Engineer: The target is (3R)-hydroxymyristoyl-ACP dehydratase from an unclassified Psychromonas: MNNNIDLHKPLLVKQSVSENEATLVLKIEDNIAYFSGHFDENPILAGVVQLDWAIYYANKFFACGDVFLGMEVIKFQQPILPNTEIILTLRWQEDKQKLYFDYSDSEQVKYASGRIKLKAEQSDI

The starting design is an 85-residue minibinder: NEEEISVEEAKRILKRIAKKYEESKNEILKRIVRFFVSIPIVKASISKKEFKGFEFRVLVIETKDGEILEFWIDKKGGLLNFKVN

A model of the two together, with the target as the first chain:
């Protein structure tokens, strides 16, 4: 492991992407910068970072906005810890401008899920 | 277990959490955090939760829209996690 690299994203191991849906296998390495100071003896991935990553990948694969307007039905059932392999499932619902996300693992353990309301920047230029 | 706190104190806690992110170059993350700081709060409390033998402080707020938000926080006011019903 290289402790000199400031990493703000997980390792993307696999992806399966369609027009409005994606399934991503992520390795949550222990050198991710968001673990530093969060927390000294119990590193846990912050919930706001989990939302940020869902939006980041959605913007990478879908024609969706990146302006966070709010969320619905957010559940964080278990903390995501370093060295966890996570399956992030995304679905963009264009007519409602909502991003559905689910963080689970291969044994179907649920970590987090919800719906994020997004809009594009005002950019009809 | 659960101790009621003033809305003003809850807002101060959320603003301290938000300061951790103010210098970030990640604009999406900053927008997420600013959204949480600006939620109208009706009621707030501090409770405790345990995970794998470690105890965390939890800020629990009830919003004007009737939602319950839980913010898991460390001793320094950093945000661990949150829950929305």
């Amino acid at each position: 492991m290289n402790n000199n690299i400031d990493l703000h994203k997980p390792l993307l191991v696999k992806q399966s992407v369609s027009e409005n849906e994606a399934t991503l296998v992520l390795k949550i390495e222990d050198n991710i910068a968001y673990f530093s100071g969060h927390f000294d003896e119990n590193p846990i991935l912050a919930g706001v970072v989990q939302l940020d990553w869902a939006i980041y990948y959605a913007n990478k694969f879908f024609a969706c906005g990146d302006v966070f307007l709010g969320m619905e039905v957010i559940k964080f059932q278990q903390p995501i810890l370093p060295n966890t392999e996570i399956i992030l499932t995304l679905r963009w619902q264009e007519d409602k401008q909502k991003l559905y996300f689910d963080y689970s693992d291969s044994e179907q353990v649920k970590y987090a899920s919800g719906r994020i309301k997004l809009k594009a920047e005002q950019s009809d230029i | 277990n659960e101790e009621e706190i003033s809305v003003e104190e809850a807002k101060r806690i959320l603003k301290r959490i938000a300061k951790k992110y103010e210098e970030s170059k990640n604009e999406i993350l900053k927008r997420i955090v600013r959204f949480f700081v600006s939620i109208p709060i009706v009621k707030a409390s501090i409770s405790k939760k345990e995970f794998k033998g470690f105890e965390f402080r939890v800020l629990v707020i009830e919003t004007k829209d009737g939602e319950i938000l839980e913010f898991w926080i460390d001793k320094k006011g950093g945000l661990l996690n949150f829950k929305v019903n």

Where do they meet?

Analyst: Every structure and outcome here is computed, not measured. The site centres on a nonpolar patch of target V48, L51, F68, M71, I74 and F76, bordered by D52 and a loop carrying F39 and I44. The binder's second helix lies across it with I28, L29, I32, F35 and F36. Its fourth strand contributes L80, F82 and V84, pairing backbones with target I74.

Engineer: What does R31Q+F35Y do?

Analyst: It scores above the starting design. In the second helix, R31's salt bridge to target E121 gives way to Q31, which rests against target F68 and hydrogen-bonds to the backbone of D66 and F68. Y35 keeps an aromatic ring against target F68, G70 and M71. Either substitution could be responsible, and both enter the parent sequence, the design each new variant is built on and compared with.

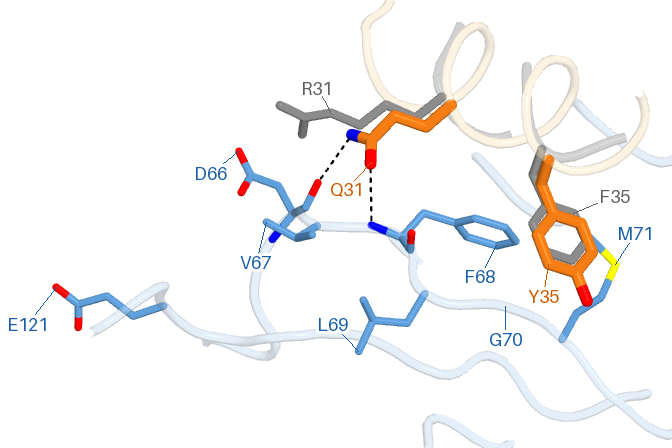
F35Y and R31Q, with old side chains gray and new ones orange, near target D66, F68, M71 and E121 in blue. Dashes in these pictures mark polar contacts in a single prediction; the text follows the consensus of the predictions, so the two can differ.

Engineer: And L29V+Y35D?

Analyst: This variant is inferior by the score. L29 reaches target Y34, V48 and D52, whereas the shorter valine reaches only V48. D35 just grazes target F68, giving up the ring's contacts with G70 and M71. Both changes plausibly leave the helix covering too little surface. The parent sequence stays.

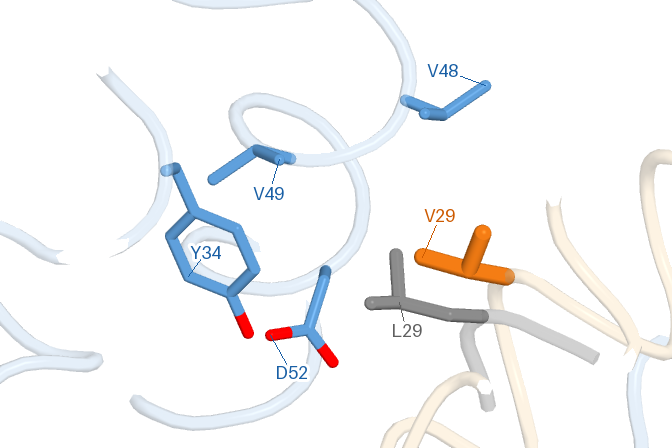
L29V beside target Y34, V48, V49 and D52.

Engineer: How does L29D+Q31I fare?

Analyst: It is far less likely to bind, by the model. The binder cannot be placed reliably, so there are no new contacts to read. I would infer that aspartate is unwelcome beside target V48 and the acidic D52, and isoleucine cannot make Q31's side-chain hydrogen bonds.

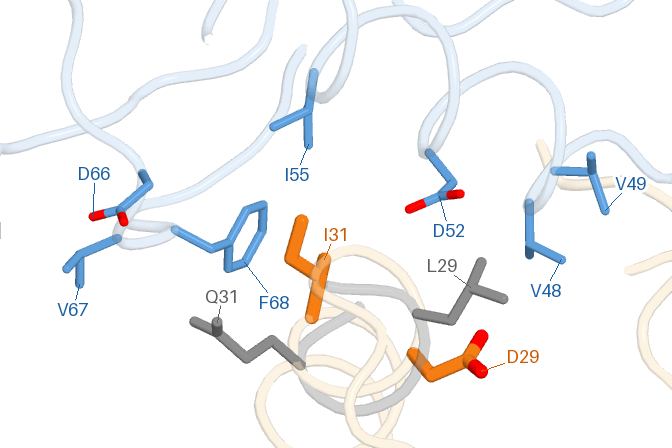
Q31I and L29D with target V48, D52, D66 and F68.

Engineer: What about L29I+K83D?

Analyst: The pair is predicted to be beneficial. I29 keeps leucine's partners and adds target V49, while nearby binder N26 gains a hydrogen bond to target Y34. On the fourth strand, K83 only skims target I74, but D83 lies against K75 and hydrogen-bonds to the backbone of F76. An acid probably suits that target lysine better, though neither substitution is tested alone. Both join the parent sequence.

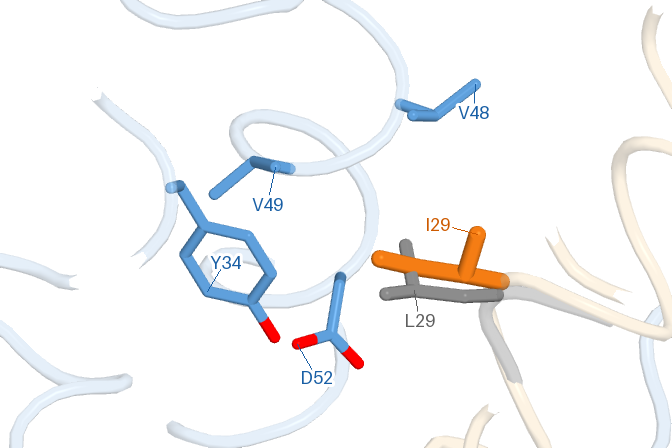
L29I among target Y34, V48, V49 and D52.

Engineer: What happens with K76Q+G78L?

Analyst: The predicted effect is neutral. In this binder loop, Q76 gives up a salt bridge to target D40, and L78 finds no lasting partner where glycine brushed target F39. That bridge seems to matter little, as is common for exposed ones. Neither substitution is kept.

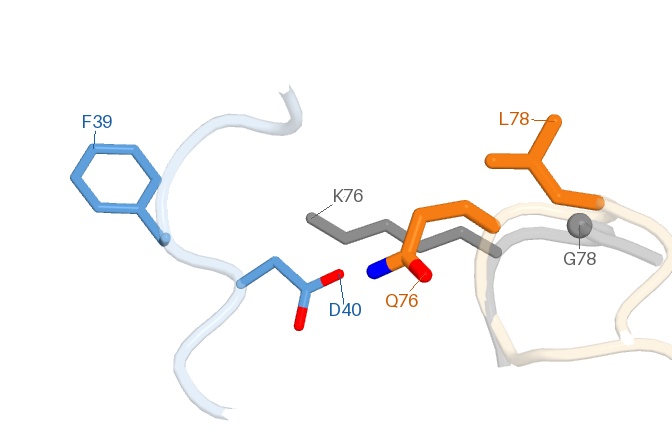
G78L and K76Q with target F39 and D40.

Engineer: And F54R+V84I?

Analyst: That scores below the parent sequence. On the second strand, R54 retains phenylalanine's contacts with target N42 and I44 and adds a hydrogen bond to the N42 backbone. I84 still meets target M71 and I74 but loses a backbone hydrogen bond to V73, and binder L80 leaves target F39. Poorer strand pairing may contribute, but the arginine could too.

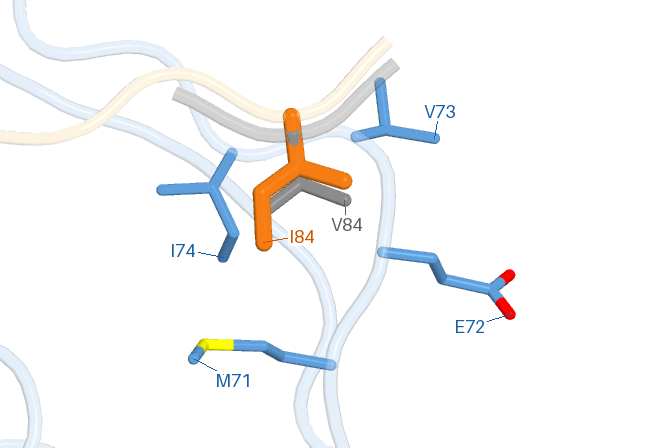
V84I alongside target M71, E72, V73 and I74.

Engineer: How about K76Q+F82V?

Analyst: It is predicted to be deleterious. F82 on the fourth strand nestles among target G47, V48, L51, M71, I74 and F76, while valine scarcely reaches the last two. Q76 again loses its bridge to target D40. Since K76Q was tolerated in the earlier pair, the missing ring is the likelier cause.

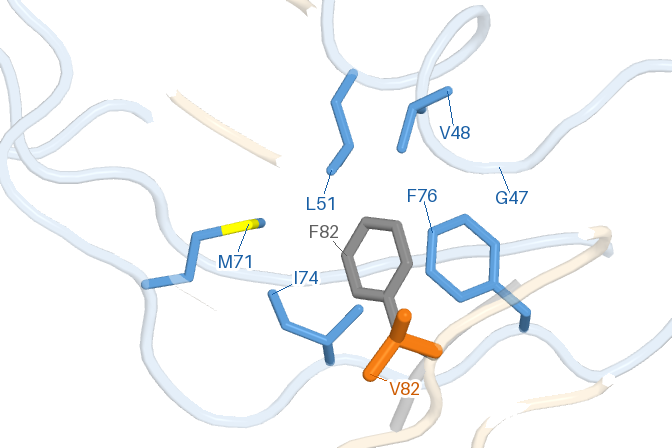
F82V with target V48, L51, M71, I74 and F76.

Engineer: What does F82S+D83S give?

Analyst: A variant far inferior by the score. Both serines make only glancing contact with target I74 and F76, and the binder shifts position. F82's nonpolar contacts go, along with D83's hold on target K75 and the F76 backbone. Small polar side chains presumably cannot anchor this strand.

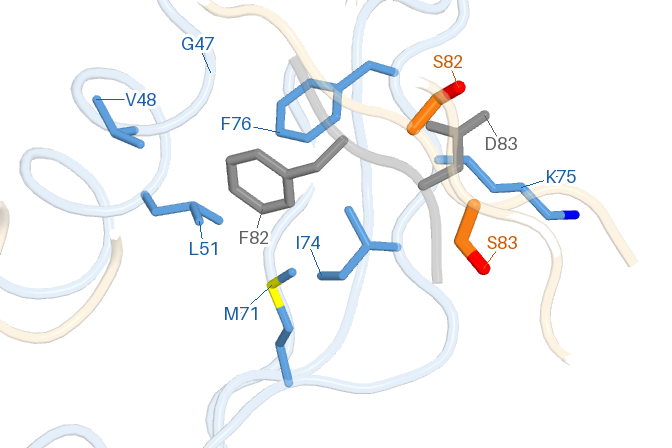
F82S and D83S near target V48, M71, I74, K75 and F76.

Engineer: And V33T+L79K?

Analyst: It scores far below the parent sequence. On the helix, T33 grazes target V48 just as valine does. Loop residue L79 lightly touches target F39, A46 and V48, whereas lysine has no stable partner. The binder moves, losing the bond from its N26 to target Y34. These marginal positions may help seat the binder, but their direct contacts do not explain so large a drop.

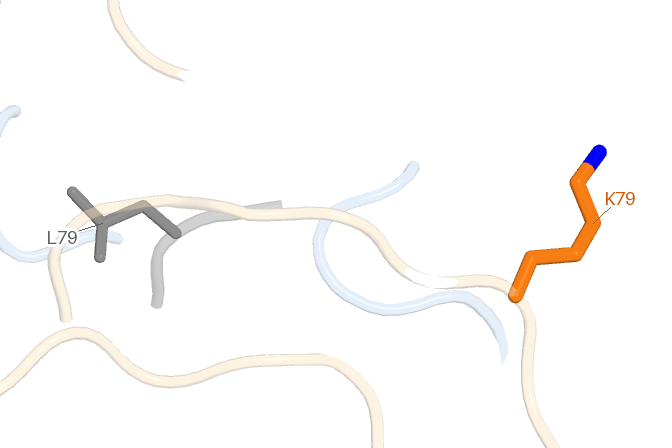
L79K, with the old binder overlaid on the new pose and no target residue near enough to draw.

Engineer: What about F82I+D83Q?

Analyst: By the model, it is less likely to bind. Q83 preserves aspartate's contacts with target K75 and the F76 backbone, but I82 only skims target V48, I74 and F76. Binder Y35 and V84 also lose target M71. This suggests that position 82 needs the ring's size and shape as well as its nonpolar character, although the lost charge at 83 may count.

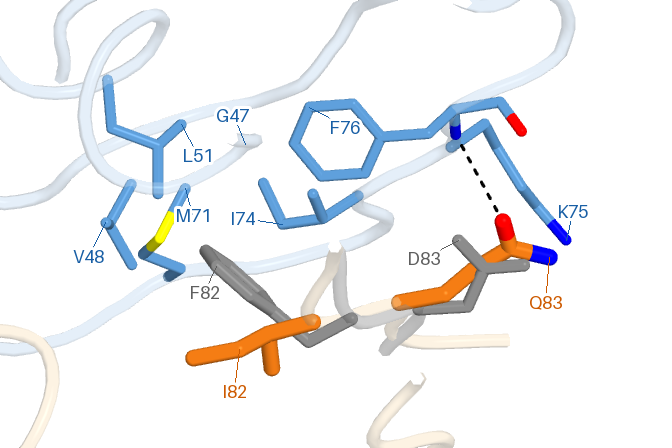
F82I and D83Q with target V48, M71, I74, K75 and F76.

Engineer: How does I32A+Y35D do?

Analyst: The pair is predicted to be strongly deleterious, and no dependable bound arrangement emerges. In the parent sequence, I32 covers target L51 and F68, and Y35 covers F68, G70 and M71. Shrinking one and charging the other probably removes much of the helix's nonpolar face.

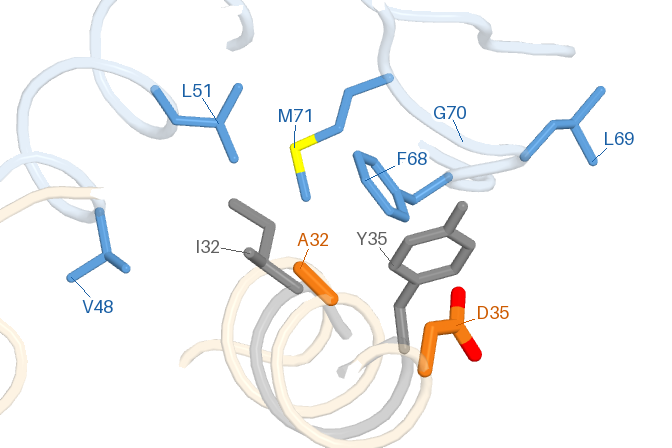
Y35D and I32A with target L51, F68, G70 and M71.

Engineer: And N26K+I29K?

Analyst: This one is far inferior by the score. Loop residue N26 hydrogen-bonds to target Y34 and D52, while K26 loses both bonds and sits near the positive target K9. K29 bonds to target Y34 and still meets V49 and D52, but leaves V48. Charge repulsion and lost nonpolar contact are both plausible costs.

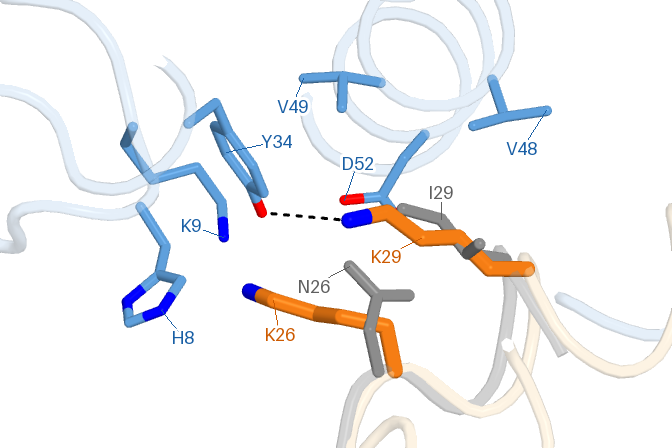
I29K and N26K near target K9, Y34, V48, V49 and D52.

Engineer: What comes of Q31R+V33E?

Analyst: Binding becomes much less likely, by the model. R31 regains its salt bridge to target E121 and touches V67, but gives up glutamine's bonds to the D66 and F68 backbone. E33 loses valine's light touch on target V48, and binder I29 leaves V48 too. A charge may be unsuitable so near the nonpolar patch, though the two effects cannot be separated.

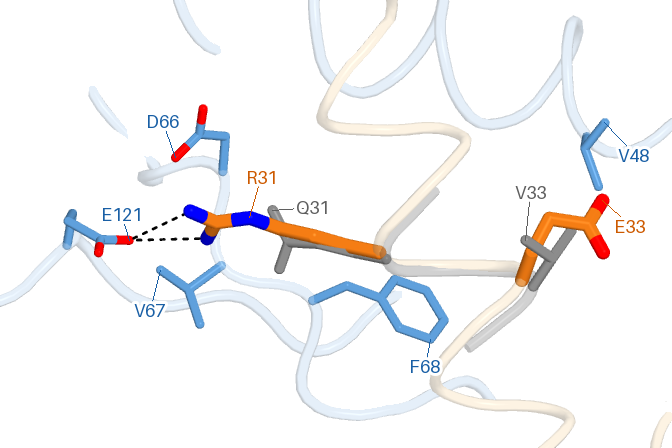
Q31R and V33E with target V48, D66, V67, F68 and E121.

Engineer: And Q31G+D74Y?

Analyst: It scores far below the parent sequence. In the binder loop, Y74 keeps contact with target F39 and removes a negative charge near D40. G31, however, loses the hydrogen bonds to target D66 and F68, and binder I29 comes away from target V48 and V49. Glycine may also loosen the helix.

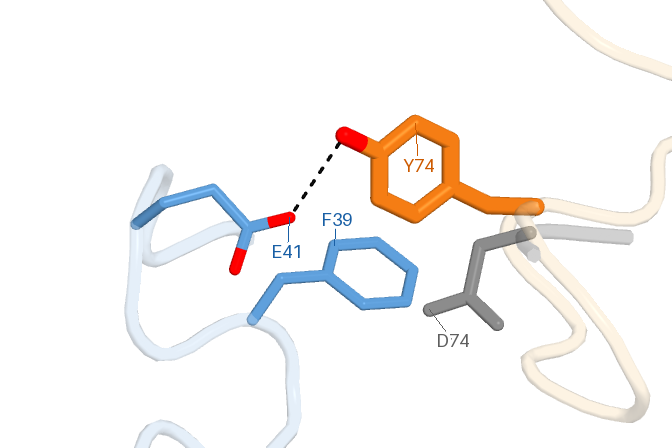
D74Y beside target F39 and E41.

Engineer: What about K52G+D83E?

Analyst: This variant is superior by the score. E83 keeps the bond to the target F76 backbone and adds contact with I74 and a salt bridge to K75, probably through its longer reach. In a binder loop, G52 gives up lysine's hydrogen bond to target Q78 and most contact with P79. Binder W72 now meets target F76 in place of binder F82, and binder N81 bonds to the target G47 backbone. The credit cannot be divided, and both substitutions enter the parent sequence.

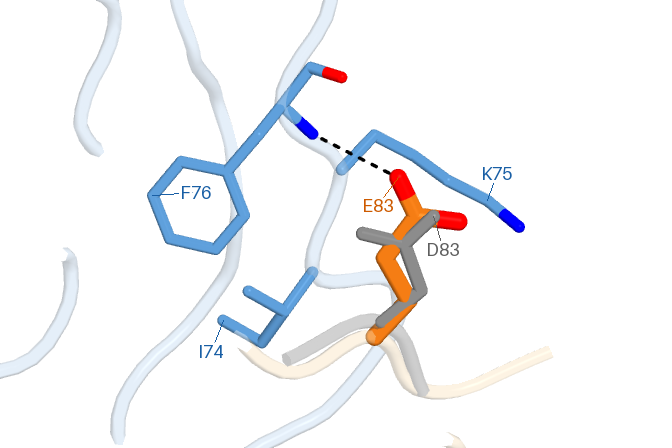
D83E alongside target I74, K75 and F76.

Engineer: How does F36V+D74E fare?

Analyst: The prediction is strongly deleterious. Helix residue F36 rests on target M71, which valine hardly reaches. E74 still touches target F39 but brings its charge close to D40. Thinner packing and repulsion could each contribute.

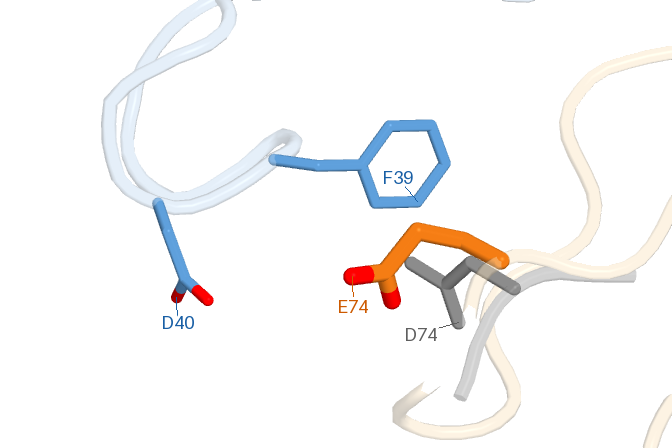
D74E near target F39 and D40.

Engineer: And V33L+L80F?

Analyst: It is far inferior by the score. On the fourth strand, F80 keeps leucine's contacts and adds target H38, L45 and A46, plus a backbone bond to V48. But L33 loses valine's slight contact with target V48, and binder N26, I29 and Y35 lose target Y34, V49 and L69, respectively. The local gains do not explain the outcome; extra bulk may unsettle the helix.

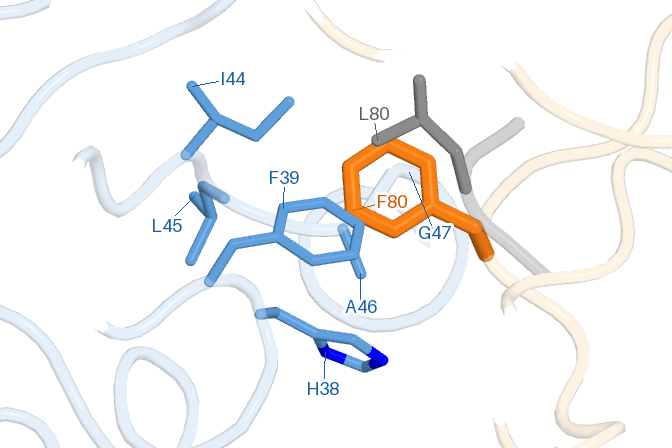
L80F with target H38, F39, I44, L45, A46 and G47.

Engineer: What does I28K+F54E do?

Analyst: It is much less likely to bind, by the model. Helix residue I28 lies against target D52, I55 and D66, while lysine keeps I55 and bonds to the D66 backbone, which binder Q31 then no longer does. E54 loses target I44 and merely brushes N42. Trading nonpolar contact for charge probably costs at one or both positions.

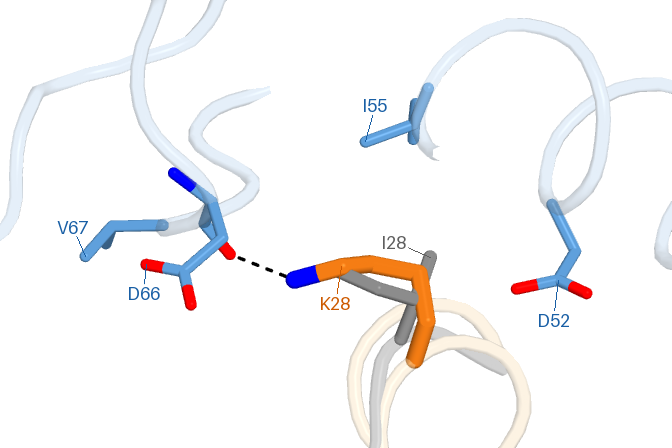
I28K near target D52, I55, D66 and V67.

Engineer: Which design is best overall?

Analyst: The one carrying L29I+R31Q+F35Y+K52G+K83E, which scores far above the start and has a confidently predicted interface: NEEEISVEEAKRILKRIAKKYEESKNEIIKQIVRYFVSIPIVKASISKKEFGGFEFRVLVIETKDGEILEFWIDKKGGLLNFEVN

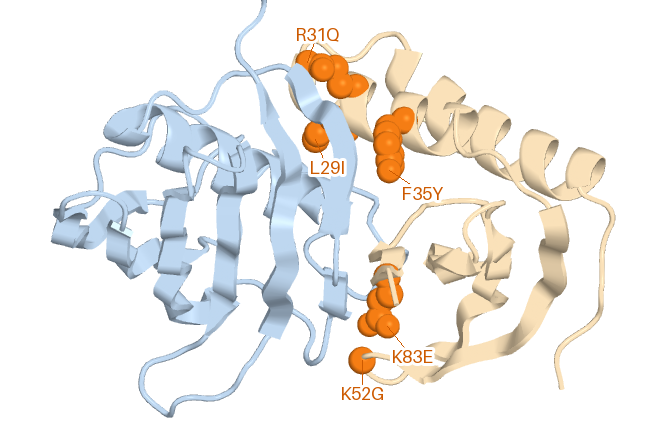
The final complex, with the target pale blue, the binder pale orange and side chains that differ from the start as orange spheres.

Engineer: So what does this target want from a binder?

Analyst: The predictions favor a helix and a strand that together cover the nonpolar patch, with polar bonds around the edge. Because substitutions come in pairs, the preferences at single positions are inferences.

On the helix, they favor branched nonpolar side chains at 28, 29 and 32, facing target V48, V49, L51, I55 and F68, and aromatic rings at 35 and 36 against target M71. Amides suit the edges: binder N26 bonds to target Y34 and D52, and binder Q31 to the backbone of target D66 and F68.

On the strand, they favor phenylalanine at 82 among target V48, L51, M71 and I74, flanked by binder L80 and V84, which pair with the target backbone. An acid suits 83, with glutamate reaching target K75. Binder F54 covers target N42 and I44 from the side.

They disfavor shrinking 82 or the helix's contact residues, placing charges against the nonpolar patch, and bringing like charges toward target K9 or D40. Every variant that replaces binder V33 scores far lower despite its slight contact, so that valine is best kept. Added contacts are no guarantee either, and bulk is worth avoiding where it costs contacts elsewhere.